# A nanobody against fungal 3'(2'),5'-bisphosphate nucleotidase

A proline, its side chain closed into a ring, sits in a loop of this site on fungal 3'(2'),5'-bisphosphate nucleotidase. The binder is a nanobody. All structures and effects described here are computed predictions, judged at the interface, and none is measured.

Target: MGCPNLPVDAKNQNGEKGCLFITVKGQGAFQRNFSSSIETPISMSDIQSLADASFCESVESGHSNQSDSAKIAQLLGITKAPVRMDSQCKYCSISRGDAEVYLRLPVSASYEEKIWDHASGSLLVAEAGGIVSDVHGKPLDFSKGRTLATNSGVVATHAEIHGKVIEAVQKVLFPEGKL

Starting nanobody: QVQLVESGGGLVQAGGSLRLSCAVSGRTSKNHHMGWFRQAPGKEREFVAGIFTKNDYTYVADSAKGRFTISRDNAKNSVYLQMDSLKPEDTALYYCAANVDNRGGSIYSDSGVDYWGQGTQVTVSS

This is the structural model for those sequences.
Amino acid sequence: MGCPNLPVDAKNQNGEKGCLFITVKGQGAFQRNFSSSIETPISMSDIQSLADASFCESVESGHSNQSDSAKIAQLLGITKAPVRMDSQCKYCSISRGDAEVYLRLPVSASYEEKIWDHASGSLLVAEAGGIVSDVHGKPLDFSKGRTLATNSGVVATHAEIHGKVIEAVQKVLFPEGKL
Amino acid sequence: QVQLVESGGGLVQAGGSLRLSCAVSGRTSKNHHMGWFRQAPGKEREFVAGIFTKNDYTYVADSAKGRFTISRDNAKNSVYLQMDSLKPEDTALYYCAANVDNRGGSIYSDSGVDYWGQGTQVTVSS
């Protein structure tokens, strides 16, 4: 996965940009900067608690009045400012530990996620030590044709917090008796 | 908070071998990078080799491939650089380097290193 506008060092947002992210199932996740031939391993951040986590969000405006993502962050006790970036590289940013939570919440019951938007990114996150599921905690099913037809939304997180994140997502999206 | 102390440098004839050691003290995370840089007289400091402490995956600059091996002993909290088939152009001050996090893309640039050792001199005579 190529990220031409992603900083090579997340701590230097104004520095060199251009990363290639590489994964092979069972062999881990790697970053190579466009300026280098060296592939280095990447992994989920070494967070000590859920309160130390950050969301990864788009720079474009999301327009629900208290977005569901903000409510979920509040339920989890997450107060750190979100890491904002172009939506094309959020899987890569999670996989190298820039942030710990990526939510793609369903905007309508009829929208179905395209498999080509998620297949390589979900593998990268898994190989970096994360978990990717839908909002119900179901694994993403790529066997249903061109879309994730049996899945609703996407949730990608650090593995140690995934269960708690799903619980908070469920409480916000499906409050008691809804569904 | 992290301190790095190199040892094992010295004078060696071309074709010889040296093993550098880096003693690590202070708090480190499970998922971080360690490595070696070197600086020859009149040159910029350059990356030599790195290791990711989660799984001991190693990566080596092209100039050192096949000759240098990085390794780690977690029990001794130490990192090693085994240097074989040494050449006069390997003469440099060798620095141990560390990040305290999992930023893989930053370890092979001077500006991306969080902690440096003071260096150990390696001199390879012809």

Numbering is sequential along each chain, with no antibody scheme. Each step makes substitutions in the template, the best nanobody so far, and is compared with it.

## The loop around the target's P41

Step 1. What does F52L/K54E/G112P do? In CDR2, F52 rests on the target's P41 and S43, and K54 grazes S43. G112, in CDR3, grazes the target's D9.

Prediction: The variant ranks far lower, with no reliable placement on the target. Losing the aromatic ring against the proline may matter, but the charge reversal or the stiffened CDR3 could equally be responsible.

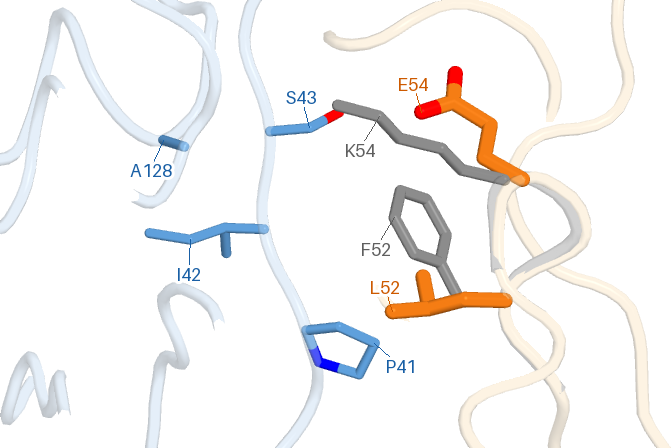
F52L/K54E laid onto the template's pose near target P41 and S43, with old side chains gray, new ones orange and target residues blue. Here and below, any dashes link polar atoms that lie close in one sampled model; the text counts only contacts that most of the models share.

Step 2. How does K30R/N31Q/Y108M fare? K30 and N31, in CDR1, lightly touch the target's D46 and S43, respectively. Y108, in CDR3, lies against target N33, S36, I38 and T40, hydrogen bonding to N33 and the I38 backbone.

Prediction: The design ranks higher and becomes the template. Q31 hydrogen bonds to the target's M44 backbone and packs against D46, which R30 only grazes. M108 keeps just I38 and T40, while nanobody S106 gains contact with T40 and R103 bonds to the target's D52 backbone. Glutamine's longer reach may help, though no substitution is isolated here.

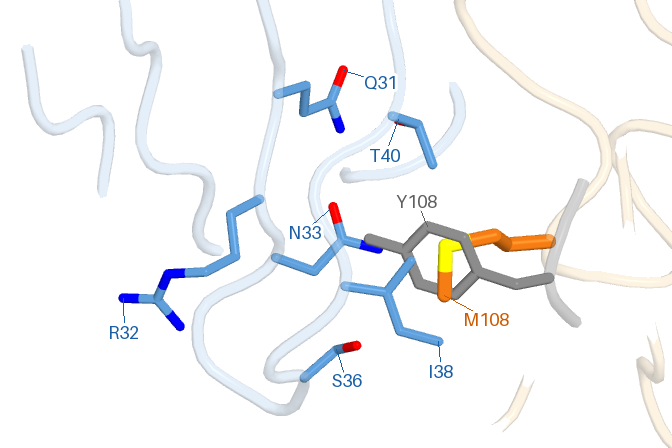
Y108M beside target N33, S36, I38 and T40.

Step 3. What happens with M108Y, which restores the tyrosine? The methionine lies on the target's I38 and T40.

Prediction: The reversal is predicted to destabilize the complex greatly. Y108 touches target N33, S36 and I38 and hydrogen bonds to S36, but it leaves T40. Methionine thus suits this template better, perhaps because the bulky ring fits less easily, although the contacts alone do not explain so large a drop.

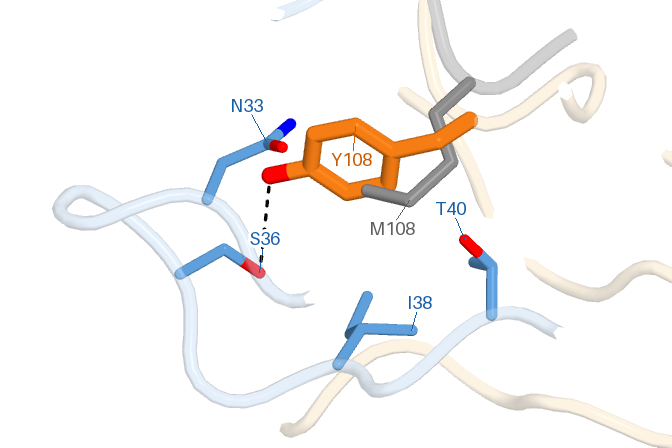
M108Y with target N33, S36, I38 and T40.

Step 4. What is the effect of Y59Q? This CDR2 tyrosine spans the target's I38, T40 and P41.

Prediction: It ranks far lower, and no dependable pose emerges. This single substitution suggests that the tyrosine's broad ring covers the largely nonpolar patch in a way that a flexible amide cannot.

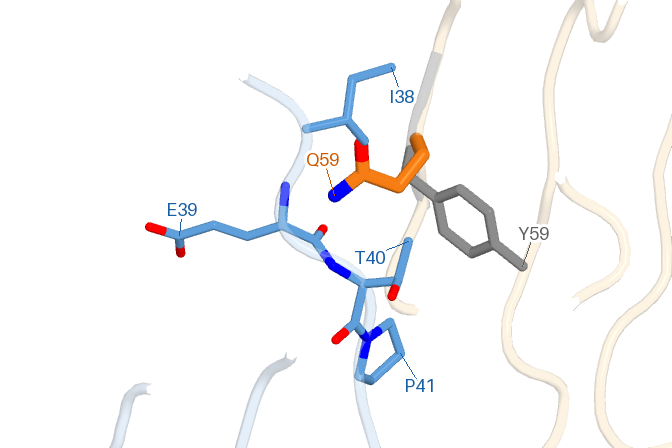
Y59Q laid onto the template's pose beside target I38, T40 and P41.

## CDR3 and the surrounding target loops

Step 5. Where does S111G lead? The CDR3 serine hydrogen bonds to the target's D9 and leans on N12.

Prediction: Glycine is predicted to stabilize the complex and is carried forward. It merely brushes D9, so new contacts do not explain the gain. Its backbone freedom may let CDR3 settle more comfortably.

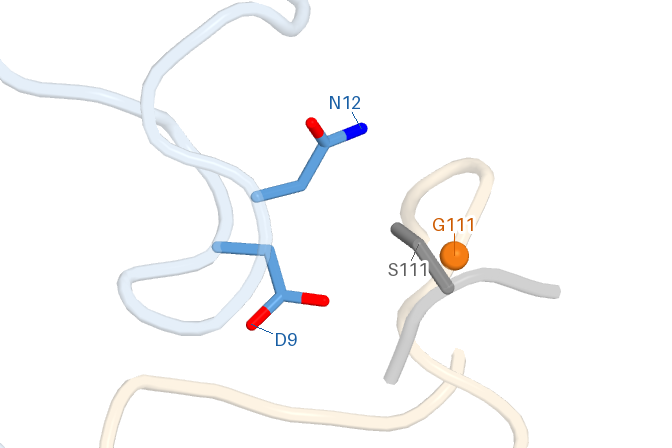
S111G near target D9 and N12.

Step 6. What follows from F52N/V100I/N102D? F52 covers the target's P41 and S43. In CDR3, V100 grazes target K11, and N102 hydrogen bonds to the backbone of target S43 and M44.

Prediction: The ranking falls steeply, with no credible pose. Aspartate lacks asparagine's side-chain hydrogen bond donor, and position 52 again loses its ring. Either could hurt, and their effects cannot be separated from that of V100I.

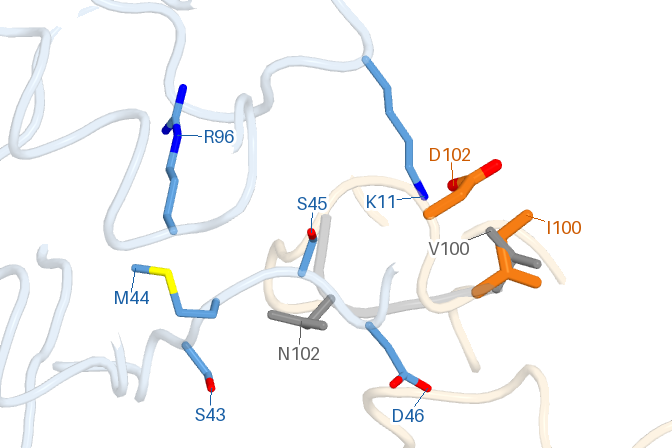
N102D/V100I laid onto the template's pose near target K11, S43, M44 and R96.

Step 7. How does M108D compare? The template's methionine contacts the target's I38 and T40.

Prediction: This variant ranks far lower. D108 holds only T40, and nanobody Q31 loses target M44 and D46, although N102 and S106 gain hydrogen bonds to target S43 and T40, respectively. In this template, the short, charged side chain may alter the nanobody's seating enough to disturb CDR1.

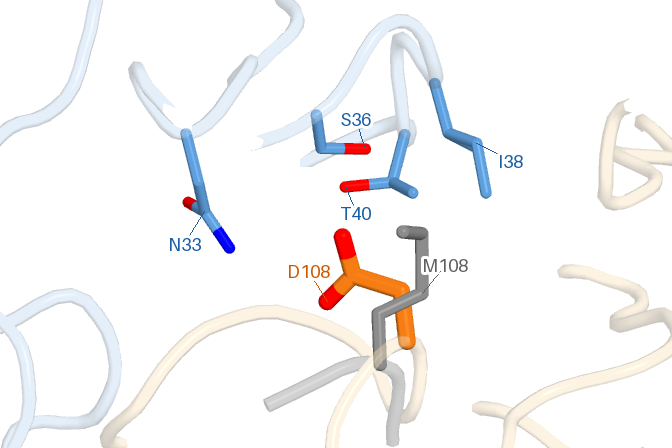
M108D with target N33, S36, I38 and T40.

Step 8. What about Y57F/N102Y/G105W? Y57, in CDR2, sits on the target's F30 and P41. N102 bonds to the backbone of target S43 and M44, and G105 skims target R96.

Prediction: Together they are predicted to destabilize the complex severely. F57 keeps its partners, Y102 reaches target S45, D46 and I47, and W105 meets target A10, K11 and R96. Nanobody R30 gains a salt bridge to D46, but G104 loses its backbone hydrogen bonds to target A10, R96 and D98. The large rings probably displace a closely fitted turn.

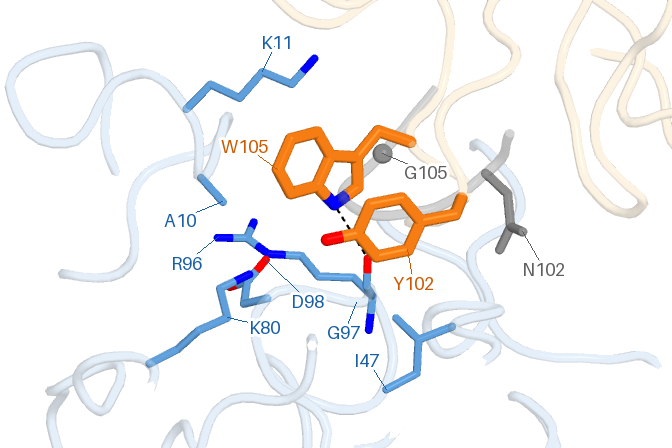
N102Y/G105W near target A10, K11, I47 and R96, with the old binder laid onto the new pose.

## CDR1, CDR3 and the target's charged residues

Step 9. What does Q31R/Y57T/D101A bring? Q31 bonds to the target's M44 backbone and rests on D46. Y57 covers target F30 and P41, while D101, in CDR3, grazes target K11.

Prediction: The design ranks lower. T57 and A101 keep the old contacts, but R31 finds no lasting partner. Nanobody N102 loses its bonds to target S43 and M44, and G104 its bond to target A10. That loss of backbone recognition is a plausible cause.

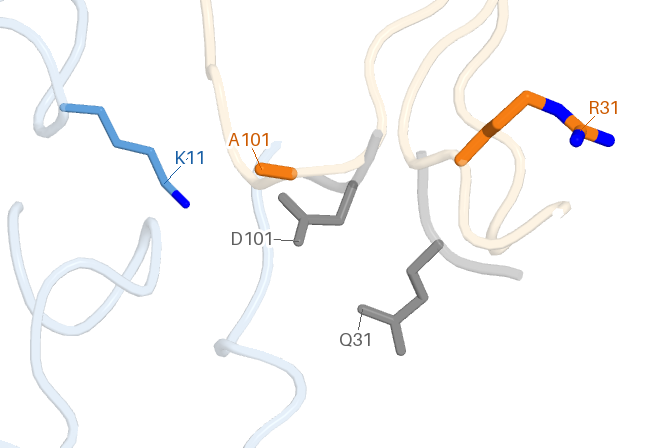
Q31R/D101A and target K11, with the old binder laid onto the new pose.

Step 10. How does V100A/M108D/D110E turn out? Within CDR3, V100 grazes the target's K11, M108 lies on target I38 and T40, and D110 has no persistent target contact.

Prediction: This combination ranks higher and is the new template. D108 touches T40, while A100 and E110 make no regular contact. Nanobody R30 gains a salt bridge to target D46, and S106 a hydrogen bond to T40. Since M108D alone ranks far lower, one or both companions evidently change its effect, perhaps by reshaping CDR3.

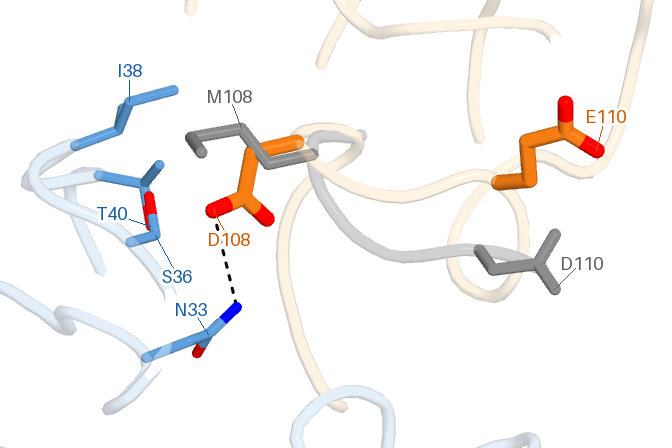
M108D/D110E, shown with target N33, S36, I38 and T40.

Step 11. What comes of Y59T/G104M/S109K? Y59 covers the target's I38, T40 and P41. G104 bonds through its backbone to target A10, R96 and D98, and S109 hydrogen bonds to target D9.

Prediction: The variant ranks far lower and cannot be placed with confidence. Losing Y59 may suffice, as step 4 suggests. Methionine could also crowd the close backbone approach at 104.

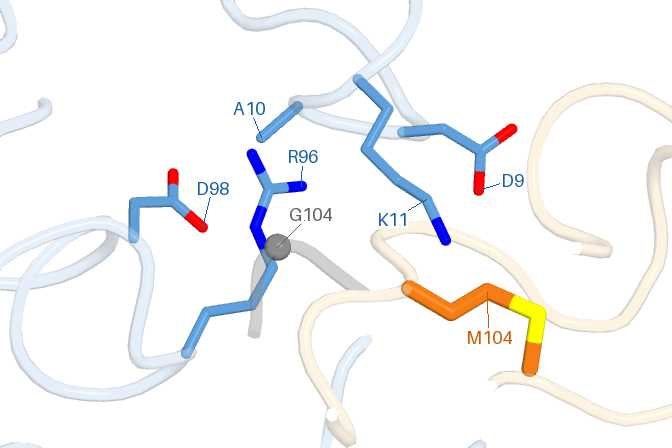
G104M laid onto the template's pose among target A10, R96 and D98.

Step 12. What is the result of R30K/S106P/G111S? R30 forms a salt bridge with the target's D46, S106 packs against and bonds to target T40, and the G111 backbone bonds to target N12.

Prediction: A large destabilization of the complex is expected. K30 only grazes D46, P106 touches T40 without a hydrogen bond, and S111 skims target D9 and K11. Nanobody G104 loses target R96 and D108 loses T40, though H33 gains a bond to the P41 backbone. Several polar links go at once, so the cost may be shared.

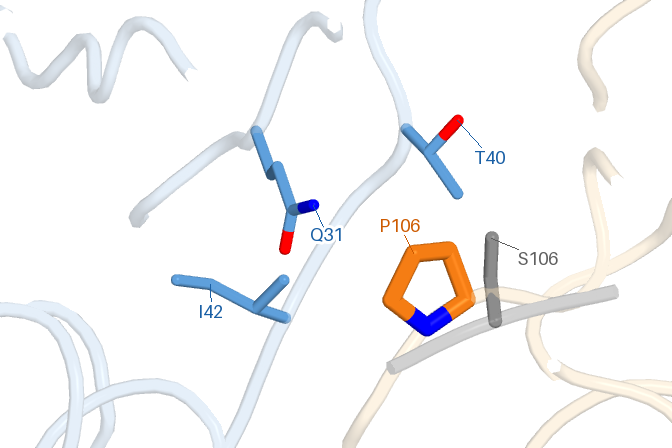
S106P beside target Q31, T40 and I42.

## The target's S43, D9 and K11

Step 13. How does N99F/N102S/S109G rank? In CDR3, N99 brushes the target's K11, N102 bonds to the backbone of target S43 and M44, and S109 bonds to target D9.

Prediction: It falls far below the template, and the pose moves. S102 retains S43 but not M44, while F99 and G109 lack stable partners. Nanobody H33 gains a bond to the target's P41 backbone, but R30 and Q31 lose their hold on the target. Serine may be too short to replace asparagine, though it is not tested alone.

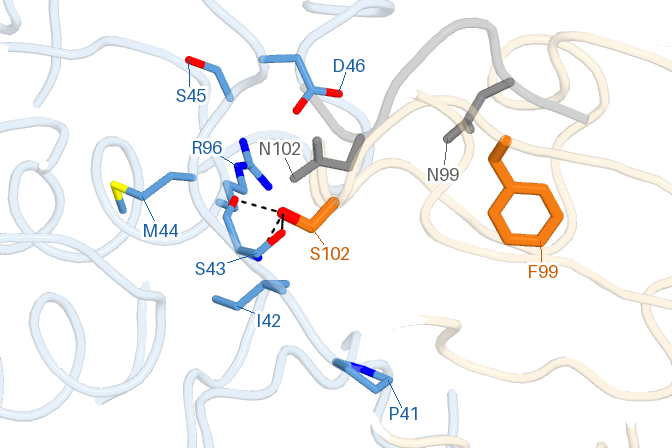
N102S/N99F, shown with target S43, M44, D46 and R96.

Step 14. What does S29P/Y59L/S109T change? S29, in CDR1, hydrogen bonds to the target's D46, and S109 to its D9. Y59 lies across target I38, T40 and P41.

Prediction: The design ranks much lower, without a trustworthy pose. Every replacement of Y59 tried shares this result, hinting that even nonpolar leucine cannot stand in for tyrosine. Proline also removes the hydroxyl at 29, which may contribute.

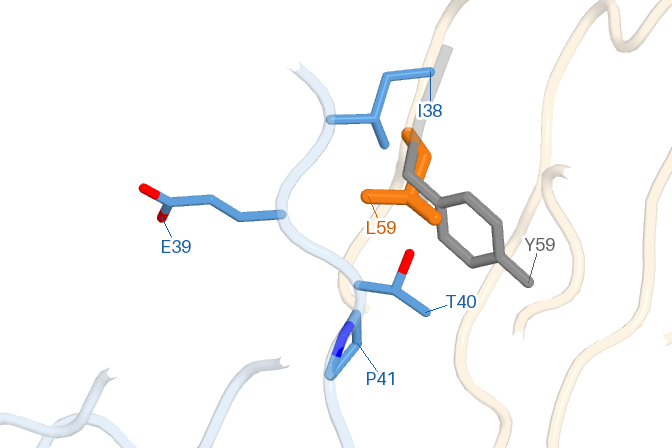
Y59L laid onto the template's pose by target I38, T40 and P41.

Step 15. Where does Y57E/D108L/D114S land? Y57 rests on the target's F30 and P41, and D108 on its T40. D114, in CDR3, forms a salt bridge with target K11.

Prediction: It ranks lower. E57 keeps both neighbours and L108 adds target I38, but S114 loses K11. The missing salt bridge, or a carboxylate against nonpolar rings, may outweigh the extra packing.

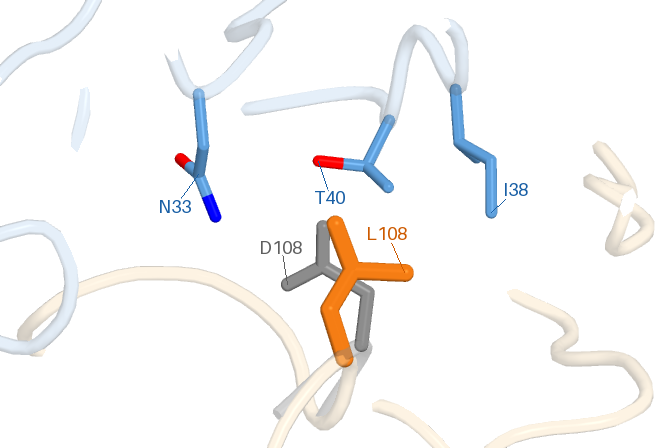
D108L with target N33, I38 and T40.

## What the target wants

The best design is the one from step 10. It carries K30R/N31Q/V100A/Y108D/D110E/S111G and ranks far above the starting nanobody, with a confidently predicted interface.

Final nanobody: QVQLVESGGGLVQAGGSLRLSCAVSGRTSRQHHMGWFRQAPGKEREFVAGIFTKNDYTYVADSAKGRFTISRDNAKNSVYLQMDSLKPEDTALYYCAANADNRGGSIDSEGGVDYWGQGTQVTVSS

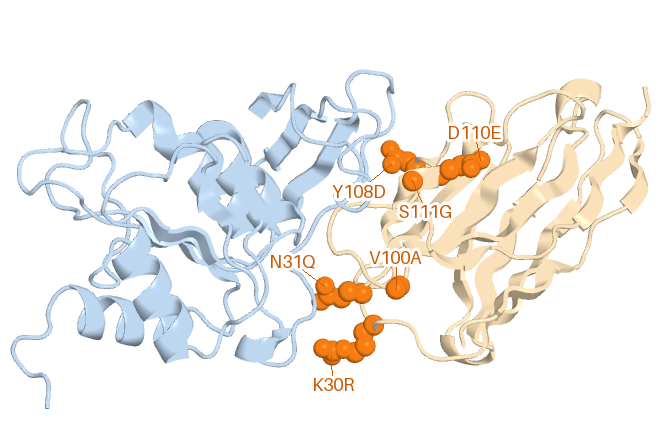
The final complex, with the target pale blue, the nanobody pale orange and side chains that differ from the start as orange spheres.

The predictions favor aromatic cover for the target's I38, T40 and P41. Nanobody Y59 has the clearest support, with H33, F47, F52 and Y57 completing the patch.

They also favor polar groups placed to meet the target's backbone: Q31 and N102 along target S43 and M44, and G104 against target A10, R96 and D98. Glycine is preferred to serine at nanobody position 111. At the edges, nanobody R30, R103 and D114 pair with target D46, E100 and K11, respectively, while S29, S106 and S109 hydrogen bond to target D46, T40 and D9. Most of these roles are inferred from contacts and combined substitutions.

The predictions argue against replacing Y59 and, less directly, against removing F52, changing N102 or adding bulk at 104 and 105. Position 108 depends on context: methionine ranks above tyrosine and aspartate in single substitutions, and aspartate is favored only in the company of A100 and E110.